# Antibody substitutions against ferrous iron transport protein A

The target is ferrous iron transport protein A from Allomuricauda (residues unprefixed): MATVADLVHGQKGVIKEFSEHTLPIKLLELGCLPGNIVELVQVAPLKDPIYINLSGSHIAIRRSLARCIELDIIEDTSAI

The starting antibody Fv (heavy chain H:, light chain L:, each numbered sequentially): VH: QVQLLESGGGLVQPGRSLRLSCAASGFTYRYYIDHWVRQPPGKGLEWVSGSYSVGNRTVYADSVKGRFTISRDSAKNSLHLQMNSLRVEDTALYYCAKRIFNPPPPGGPPKIKTIWGQGTMVTVSS VL: AIRMTQSPSSLSASVGDRVTITCRASQSVGIAVNWYQQKPGKAPNLLIYAASNLMSGVPSRFSGSGSGTDFTLTISSLQPEDFATYYCQQFDDDPYTFGGGTKVEIK

In silico complex, binder last:
């Protein structure tokens, strides 16, 4: 099962439906919703946190939180 | 168009109980957070409790833990706040609010909407 | 619970003035702060979410900034309809606490 933590630089994925207990509420309020597209922008020098682009907003999250966000990874670099 | 209507407020003595209701009309969203927020007369806003549409998670302000219970009746499309062991400091106008998170079109920005009721007054007095 | 300290508690300003309201969190909340406007006798209205994102329909004279512990709401040119009380709220961790409010009065 792929998650946000599995993205590589510039790779995108589509957020999947959440299980009942997987997501901190603040991520919901920041727009981490099923069907939304997330892109890995960069990784901090110590490999944590990671920086994602979520609908134009750049957000820093820890890898432990990124593992809670299941994705369908977009394999091509085409814009959607 | 979504509208919220609170009810169940009134005058009660300390130690008694009251049950607030919040009826939603026109509501069809999957991802949202229900909140109860109160405002004592002439004072600021105080967050009381929240219930999340996904899962069974409920959260409470420290001042009401153990005395208040938030619940949702999805069949009636209503939100409730059971208030037990009421104290004078619970006197306030009680708002229900929904923070709604619309899934965007693919690649589009997230859409957030907040809808408030008009409030129901709770007075706790001897 | 995360304490939100808002200042000033009130201010008086003239139409056209630049108004700045600050909010300080007792611990880092990242960008997880919302700003609300409440006019007398009305329910609050969300102005800005996640520190800096202006809600649809809110005039561009409103802006928000900050991250971590220090947050600012700015009204670049105060208008008569901006007479209201303004609240910050953190949503980093429950309970989702409000600041104490800033009442903006027109001189």
């Amino acid at each position: 099962m792929a998650t946000v933590a599995d993205l590589v630089h510039g790779q995108k994925g589509v957020i999947k439906e959440f299980s009942e207990h997987t997501l901190p509420i603040k991520l919901l309020e920041l727009g981490c919703l099923p069907g939304n597209i997330v892109e890995l922008v960069q990784v901090a020098p110590l490999k944590d946190p990671i920086y994602i682009n979520l609908s134009g907003s750049h957000i820093a999250i820890r890898r432990s939180l990124a593992r809670c966000i299941e994705l369908d990874i977009i394999e091509d670099t085409s814009a959607i | 168009q979504v509208q919220l209507l609170e009810s169940g407020g009134g005058l009660v003595q300390p130690g008694r109980s009251l049950r607030l209701s919040c009826a939603a009309s026109g509501f069809t969203y999957r991802y949202y957070i229900d909140h109860w927020v109160r405002q004592p007369p002439g004072k600021g806003l105080e967050w009381v409790s929240g219930s999340y549409s996904v899962g069974n998670r409920t959260v409470y302000a420290d001042s009401v833990k153990g005395r208040f219970t938030i619940s949702r009746d999805s069949a009636k499309n209503s939100l409730h706040l059971q208030m037990n062991s009421l104290r004078v400091e619970d006197t306030a106008l009680y708002y229900c609010a929904k923070r709604i998170f619309n899934p965007p079109p693919p690649g589009g920005p997230p859409k957030i909407k907040t809808i408030w009721g008009q409030g129901t007054m709770v007075t706790v007095s001897s | 619970a995360i304490r939100m300290t808002q200042s000033p508690s009130s201010l008086s300003a003239s139409v056209g003035d630049r108004v700045t309201i600050t909010c300080r969190a007792s611990q880092s909340v990242g960008i997880a702060v919302n700003w609300y406007q409440q006019k007398p006798g009305k329910a609050p209205n969300l102005l800005i979410y996640a520190a800096s994102n202006l809600m649809s329909g809110v005039p561009s004279r409103f802006s928000g900034s900050g991250s971590g512990t220090d947050f600012t709401l700015t009204i670049s040119s105060l208008q008569p309809e901006d007479f209201a009380t303004y609240y910050c709220q953190q949503f980093d961790d429950d309970p989702y606490t409000f600041g104490g409010g800033t009442k903006v009065e027109i001189k």

Every structure and effect described here comes from a computed prediction, not a measurement.

## H:Arg99 to leucine

Q: What does leucine in place of H:Arg99 do?

A: The mutant comes out behind in the prediction. This CDR-H3 arginine forms a salt bridge with target Glu29, which uncharged leucine cannot do, and the mutant has no reliable placement. The starting design remains the current lead.

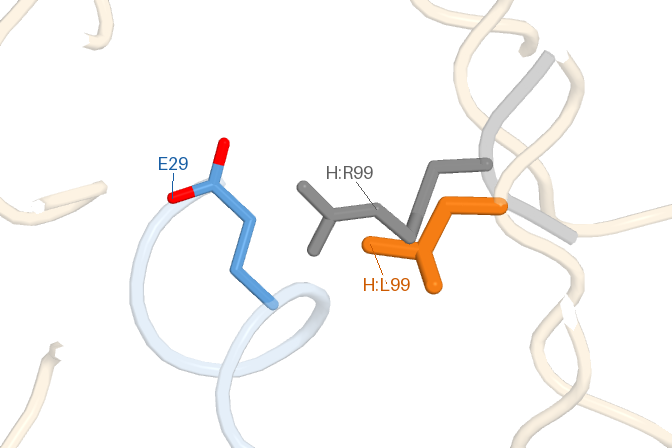
Leucine in place of H:Arg99 near Glu29, with the old side chain gray, the new one orange and target residues blue. Each close-up shows one of several predicted models, with close polar atoms joined by dashes; only those that persist from model to model count as bonds in the text.

## H:Tyr52 to tryptophan, H:Arg99 to lysine

Q: What about tryptophan in place of H:Tyr52, with lysine in place of H:Arg99?

A: The modelled interaction is about level, so neither is kept. Lysine preserves the Glu29 salt bridge, suggesting that positive charge is what matters. In CDR-H2, the larger ring touches Leu23 and Leu28 as well as Ile25, while H:Ile33 loses Leu28.

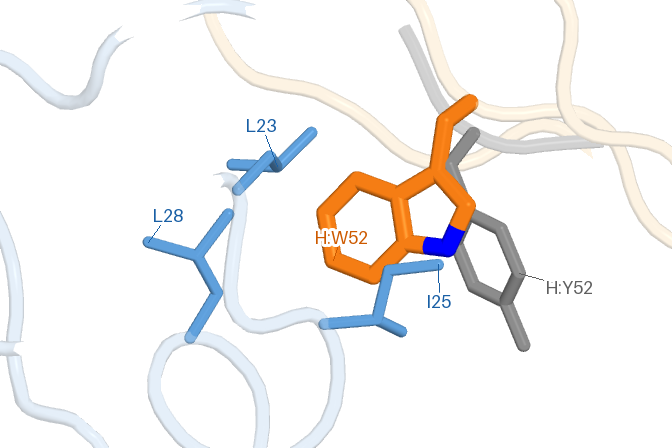
Tryptophan in place of H:Tyr52, with target Leu23, Ile25 and Leu28.

## H:Phe101 to glutamate, L:Phe91 to tyrosine

Q: How does glutamate in place of H:Phe101 fare alongside tyrosine in place of L:Phe91?

A: This mutant is expected to be a weaker binder and is dropped. H:Phe101 lies against Leu28, Glu29 and Leu33, and L:Phe91 against Lys26, Glu29 and Leu30. A carboxylate near Glu29 may be repelled, but the mutant's position is uncertain and either substitution could be responsible.

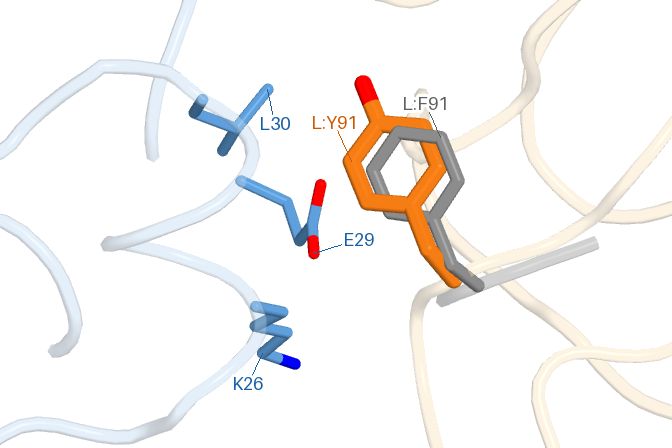
Tyrosine in place of L:Phe91, with target Lys26, Glu29 and Leu30.

## L:Asp92 to glutamine

Q: What happens with glutamine in place of L:Asp92?

A: The modelled interaction gets weaker, and the aspartate stays. This CDR-L3 residue pairs with Lys26. Neutral glutamine cannot form that salt bridge, which may be why no dependable binding arrangement emerges.

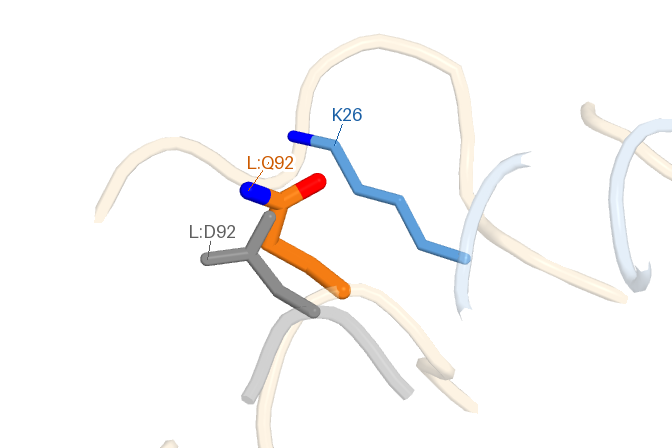
Glutamine in place of L:Asp92, with target Lys26.

## H:Pro104 to leucine, L:Asp92 to leucine

Q: And leucine in place of both H:Pro104 and L:Asp92?

A: The pair comes out behind in the prediction and is set aside. The CDR-H3 proline rests on Asn36, but the mutant's contacts cannot be trusted. Losing the charge opposite Lys26 could suffice, so this says little about H:104.

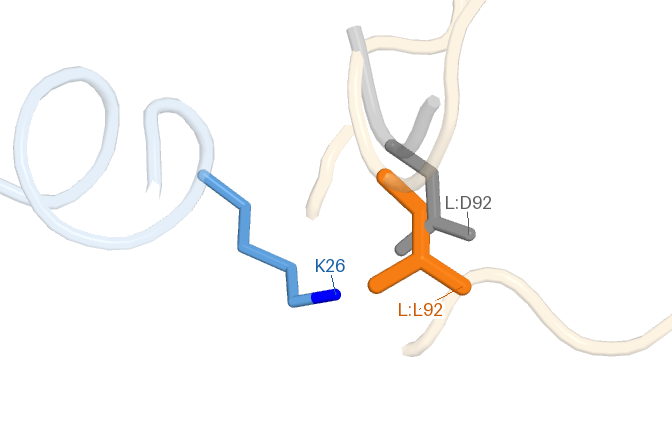
Leucine in place of L:Asp92, with target Lys26.

## H:Arg99 to asparagine, L:Ala32 to leucine

Q: What follows from asparagine in place of H:Arg99 and leucine in place of L:Ala32?

A: A weaker binder is expected, and the current lead stands. Asparagine removes the charge facing Glu29, while the CDR-L1 alanine has no lasting target contact to lose. The mutant docks unreliably, fitting a need for charge at H:99, though the bulkier leucine may contribute.

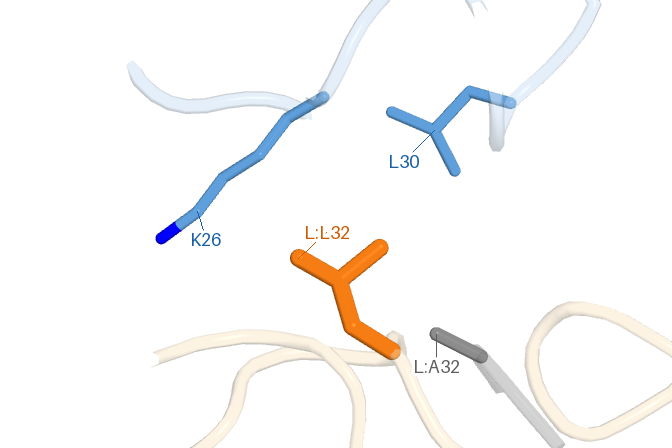
Leucine in place of L:Ala32, with target Lys26 and Leu30.

## H:Pro104 to alanine, L:Gly30 to valine

Q: How do alanine in place of H:Pro104 and valine in place of L:Gly30 perform?

A: The mutant comes out far ahead in the prediction and becomes the current lead. Alanine's backbone hydrogen-bonds to Asn36, where proline only packed. In CDR-L1, valine reaches Pro49, Ala60 and Arg62 from a position that had no stable contact, and the L:Ser28 backbone now bonds to Arg62. Either substitution, or both, could drive the gain.

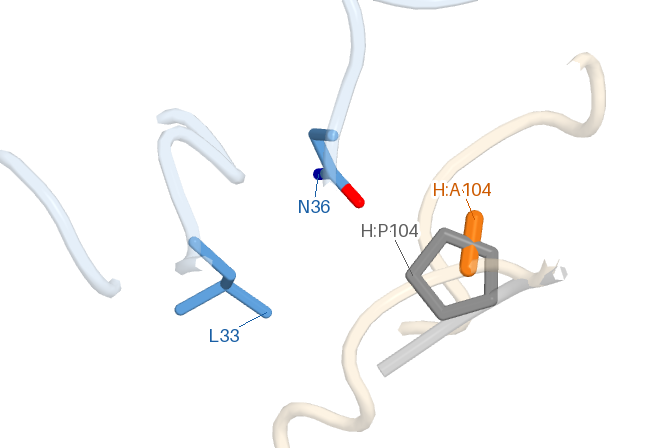
Alanine in place of H:Pro104, with target Leu33 and Asn36.

## H:Arg30 to tyrosine, H:Gly107 to isoleucine

Q: What comes of tyrosine in place of H:Arg30 and isoleucine in place of H:Gly107?

A: The modelled interaction weakens, so both are discarded. CDR-H1 loses its salt bridge to Glu17, the glycine's faint contact with Ile37 disappears, and neither new residue holds onto the target. The neighbouring H:Gly108 also loses its backbone bond to Ser55, perhaps because isoleucine restricts the loop.

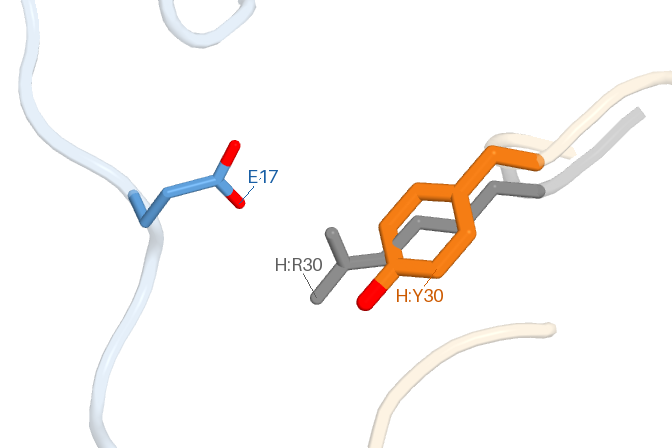
Tyrosine in place of H:Arg30, with target Glu17.

## H:Phe101 to lysine

Q: What is the effect of lysine in place of H:Phe101?

A: The mutant falls far behind in the prediction and is not kept. Lysine touches Glu29 and bonds to its backbone, but gives up the ring's contacts with Leu28 and Leu33. With glutamate also in an unfavorable mutant, this patch appears to prefer a hydrophobic group to either charge.

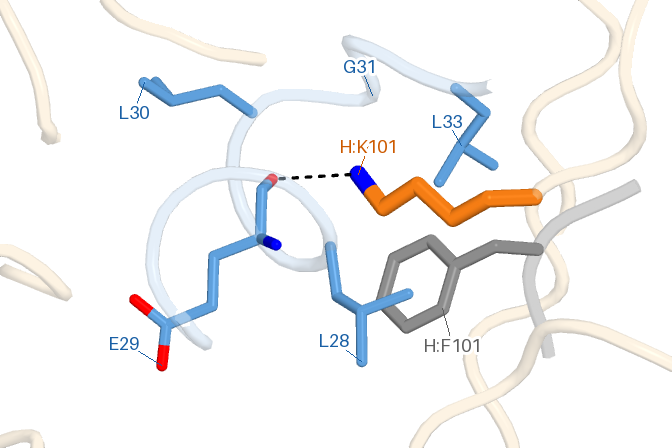
Lysine in place of H:Phe101, with target Leu28, Glu29, Leu30, Gly31 and Leu33.

## H:Pro110 to leucine, L:Asn53 to threonine

Q: What about leucine in place of H:Pro110 and threonine in place of L:Asn53?

A: Predicted binding is weaker, leaving the current lead unchanged. Leucine meets Gly31 just as proline does. In CDR-L2, however, asparagine touches Ser57 and bonds to the His58 backbone, and the shorter threonine does neither. Bonds from H:Gly108 to Ser55 and L:Tyr49 to Ser57 also vanish, so this edge seems to loosen.

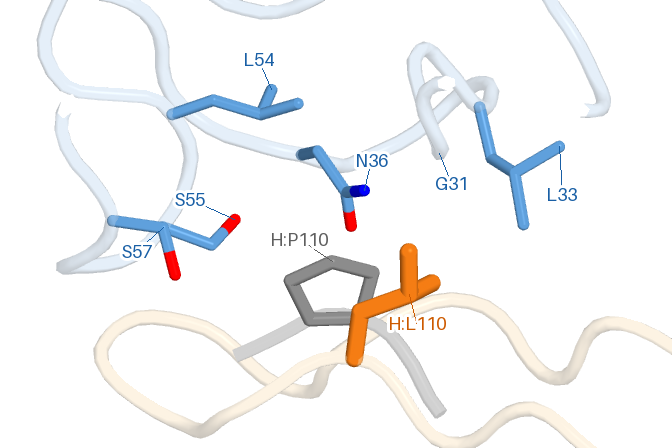
Leucine in place of H:Pro110, with target Gly31, Leu33, Asn36, Leu54, Ser55 and Ser57.

## H:Ala104 to isoleucine, L:Ile31 to threonine

Q: How does isoleucine in place of H:Ala104 fare with threonine in place of L:Ile31?

A: The modelled interaction gets stronger, making this the current lead. L:Ile31 lay against Ile59 and Ala60; threonine keeps the Ala60 contact and hydrogen-bonds to its backbone. H:Ile104 gives up the Asn36 bond and only grazes Gly35, Asn36 and Ser55. Elsewhere, H:Tyr52 gains a bond to Glu29 and H:Arg30 loses Glu17. Threonine's hydroxyl is a plausible contributor, but is not tested alone.

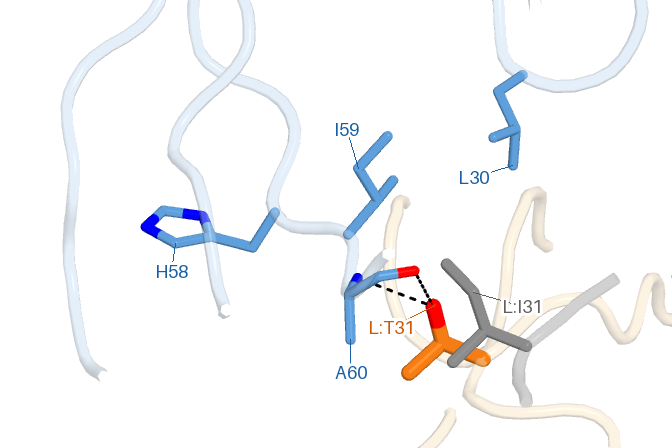
Threonine in place of L:Ile31, with target Leu30, His58, Ile59 and Ala60.

## L:Val30 to glycine, L:Thr31 to isoleucine

Q: What happens with glycine in place of L:Val30 and isoleucine in place of L:Thr31?

A: A much weaker binder is expected, so valine and threonine stay. Restoring the starting residues removes valine's contacts and the bond to Ala60. The antibody shifts, with isoleucine now against Leu30 and Ile59. These CDR-L1 positions evidently matter as a pair, even with H:Ile104 present.

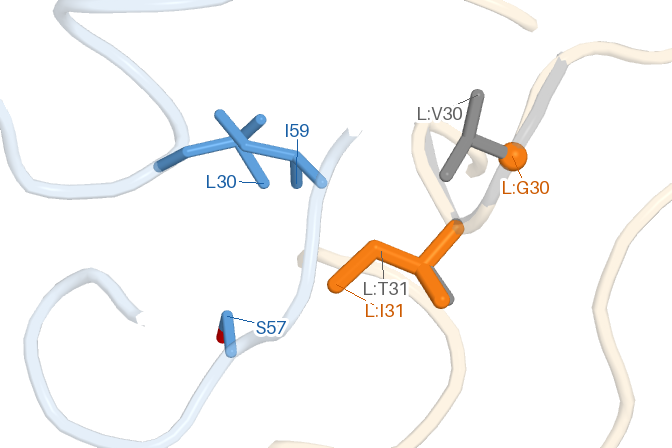
Isoleucine in place of L:Thr31 and glycine in place of L:Val30, with target Leu30, Ser57 and Ile59 and the old binder overlaid on the new pose.

## H:Tyr31 to glutamate, L:Thr31 to leucine

Q: And glutamate in place of H:Tyr31, with leucine in place of L:Thr31?

A: The modelled interaction gets much weaker, and the mutant is dropped. The CDR-H1 tyrosine covers Leu28 and Leu33, whereas glutamate finds no lasting partner. Leucine lacks the hydroxyl for bonding to Ala60 and merely brushes His58. The antibody moves again, and both losses may contribute.

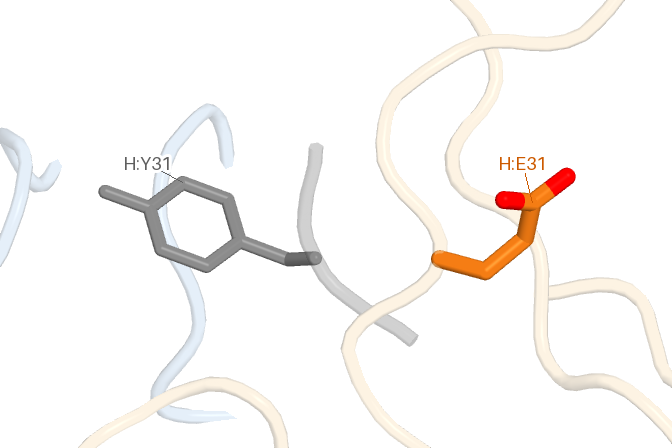
Glutamate in place of H:Tyr31, with the old binder overlaid on the new pose and no target residue close enough to draw.

## H:Tyr32 to phenylalanine, H:Tyr52 to tryptophan

Q: What do phenylalanine in place of H:Tyr32 and tryptophan in place of H:Tyr52 do?

A: The prediction hardly changes, and neither is adopted. Both rings at H:32 only skim Leu28. Like tyrosine, tryptophan contacts Ile25, Leu28 and Glu29 and hydrogen-bonds to Glu29, so either aromatic seems to serve.

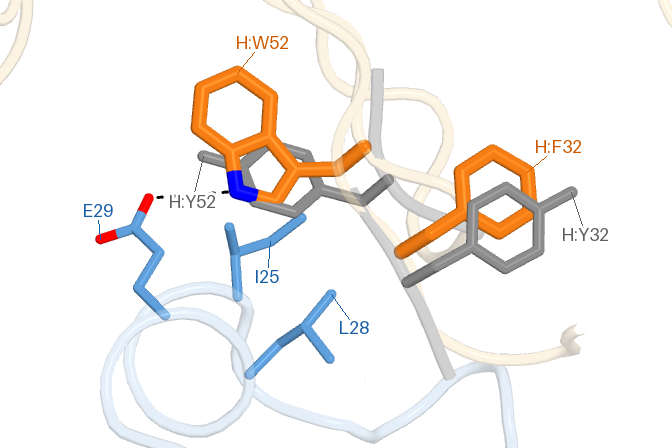
Tryptophan in place of H:Tyr52 and phenylalanine in place of H:Tyr32, with target Ile25, Leu28 and Glu29.

## L:Val33 to leucine

Q: What is the effect of leucine in place of L:Val33?

A: The mutant is predicted to bind about as well, and valine stays. Neither residue makes steady contact from this CDR-L1 position, which probably explains the tolerance.

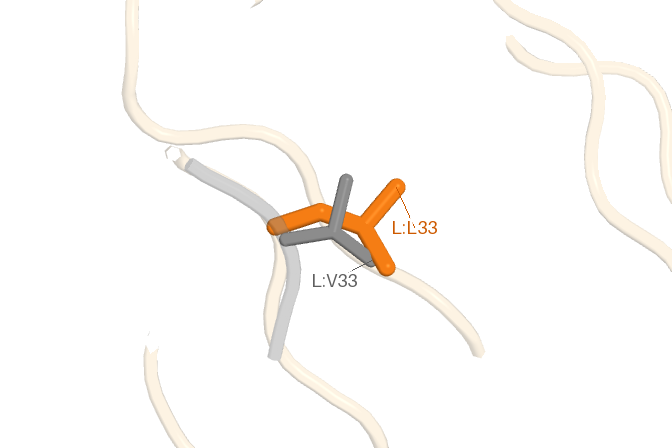
Leucine in place of L:Val33, with no target residue close enough to draw.

## H:Asp34 to threonine

Q: What happens with threonine in place of H:Asp34?

A: The mutant comes out ahead in the prediction and becomes the current lead. Neither CDR-H1 residue engages the target, so direct contacts do not explain the gain. H:Arg30 recovers its Glu17 salt bridge while L:Tyr96 loses a bond to Glu29, hinting at an indirect effect.

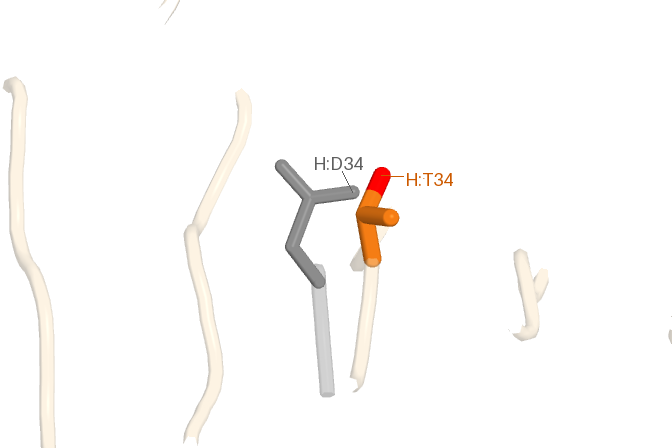
Threonine in place of H:Asp34, with no target residue close enough to draw.

## What this target wants

The best design carries threonine in place of H:Asp34, isoleucine in place of H:Pro104, valine in place of L:Gly30 and threonine in place of L:Ile31. It comes out far ahead of the start in the prediction, with moderate confidence in its interface.

Its sequence: VH: QVQLLESGGGLVQPGRSLRLSCAASGFTYRYYITHWVRQPPGKGLEWVSGSYSVGNRTVYADSVKGRFTISRDSAKNSLHLQMNSLRVEDTALYYCAKRIFNPIPPGGPPKIKTIWGQGTMVTVSS VL: AIRMTQSPSSLSASVGDRVTITCRASQSVVTAVNWYQQKPGKAPNLLIYAASNLMSGVPSRFSGSGSGTDFTLTISSLQPEDFATYYCQQFDDDPYTFGGGTKVEIK

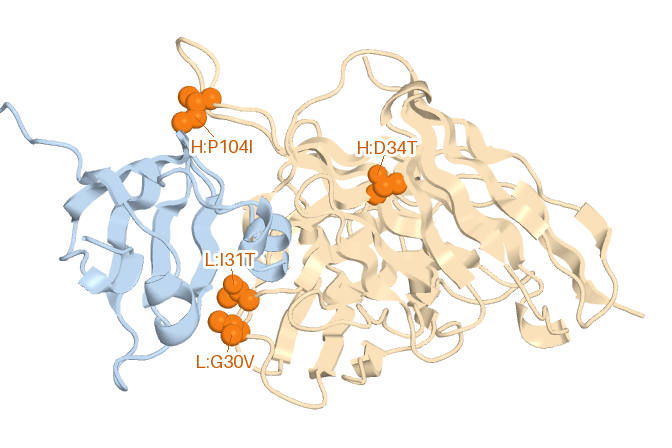
The final complex, with the target pale blue, the binder pale orange and side chains that differ from the start as orange spheres.

The predictions favor complementary charges against the helix bearing Lys26 and Glu29: arginine or lysine at H:99, and aspartate at L:92, which finally also pairs with Arg62. H:Arg30 adds salt bridges to Glu17 and Glu20. The hydrophobic surface of Ile25, Leu28, Leu30 and Leu33 suits aromatic rings at H:31, H:52, H:101 and L:91.

Along the strand from Ser57 to Ala60, they favor valine at L:30 for packing, with threonine at L:31 and asparagine at L:53 bonding to the target backbone, though these were only tested in combinations. Threonine is preferred to aspartate at H:34, for unclear reasons.

The changes they disfavor are neutralizing H:99 or L:92, putting a charge against the leucine patch, and stripping CDR-L1 of its contacts around Ala60.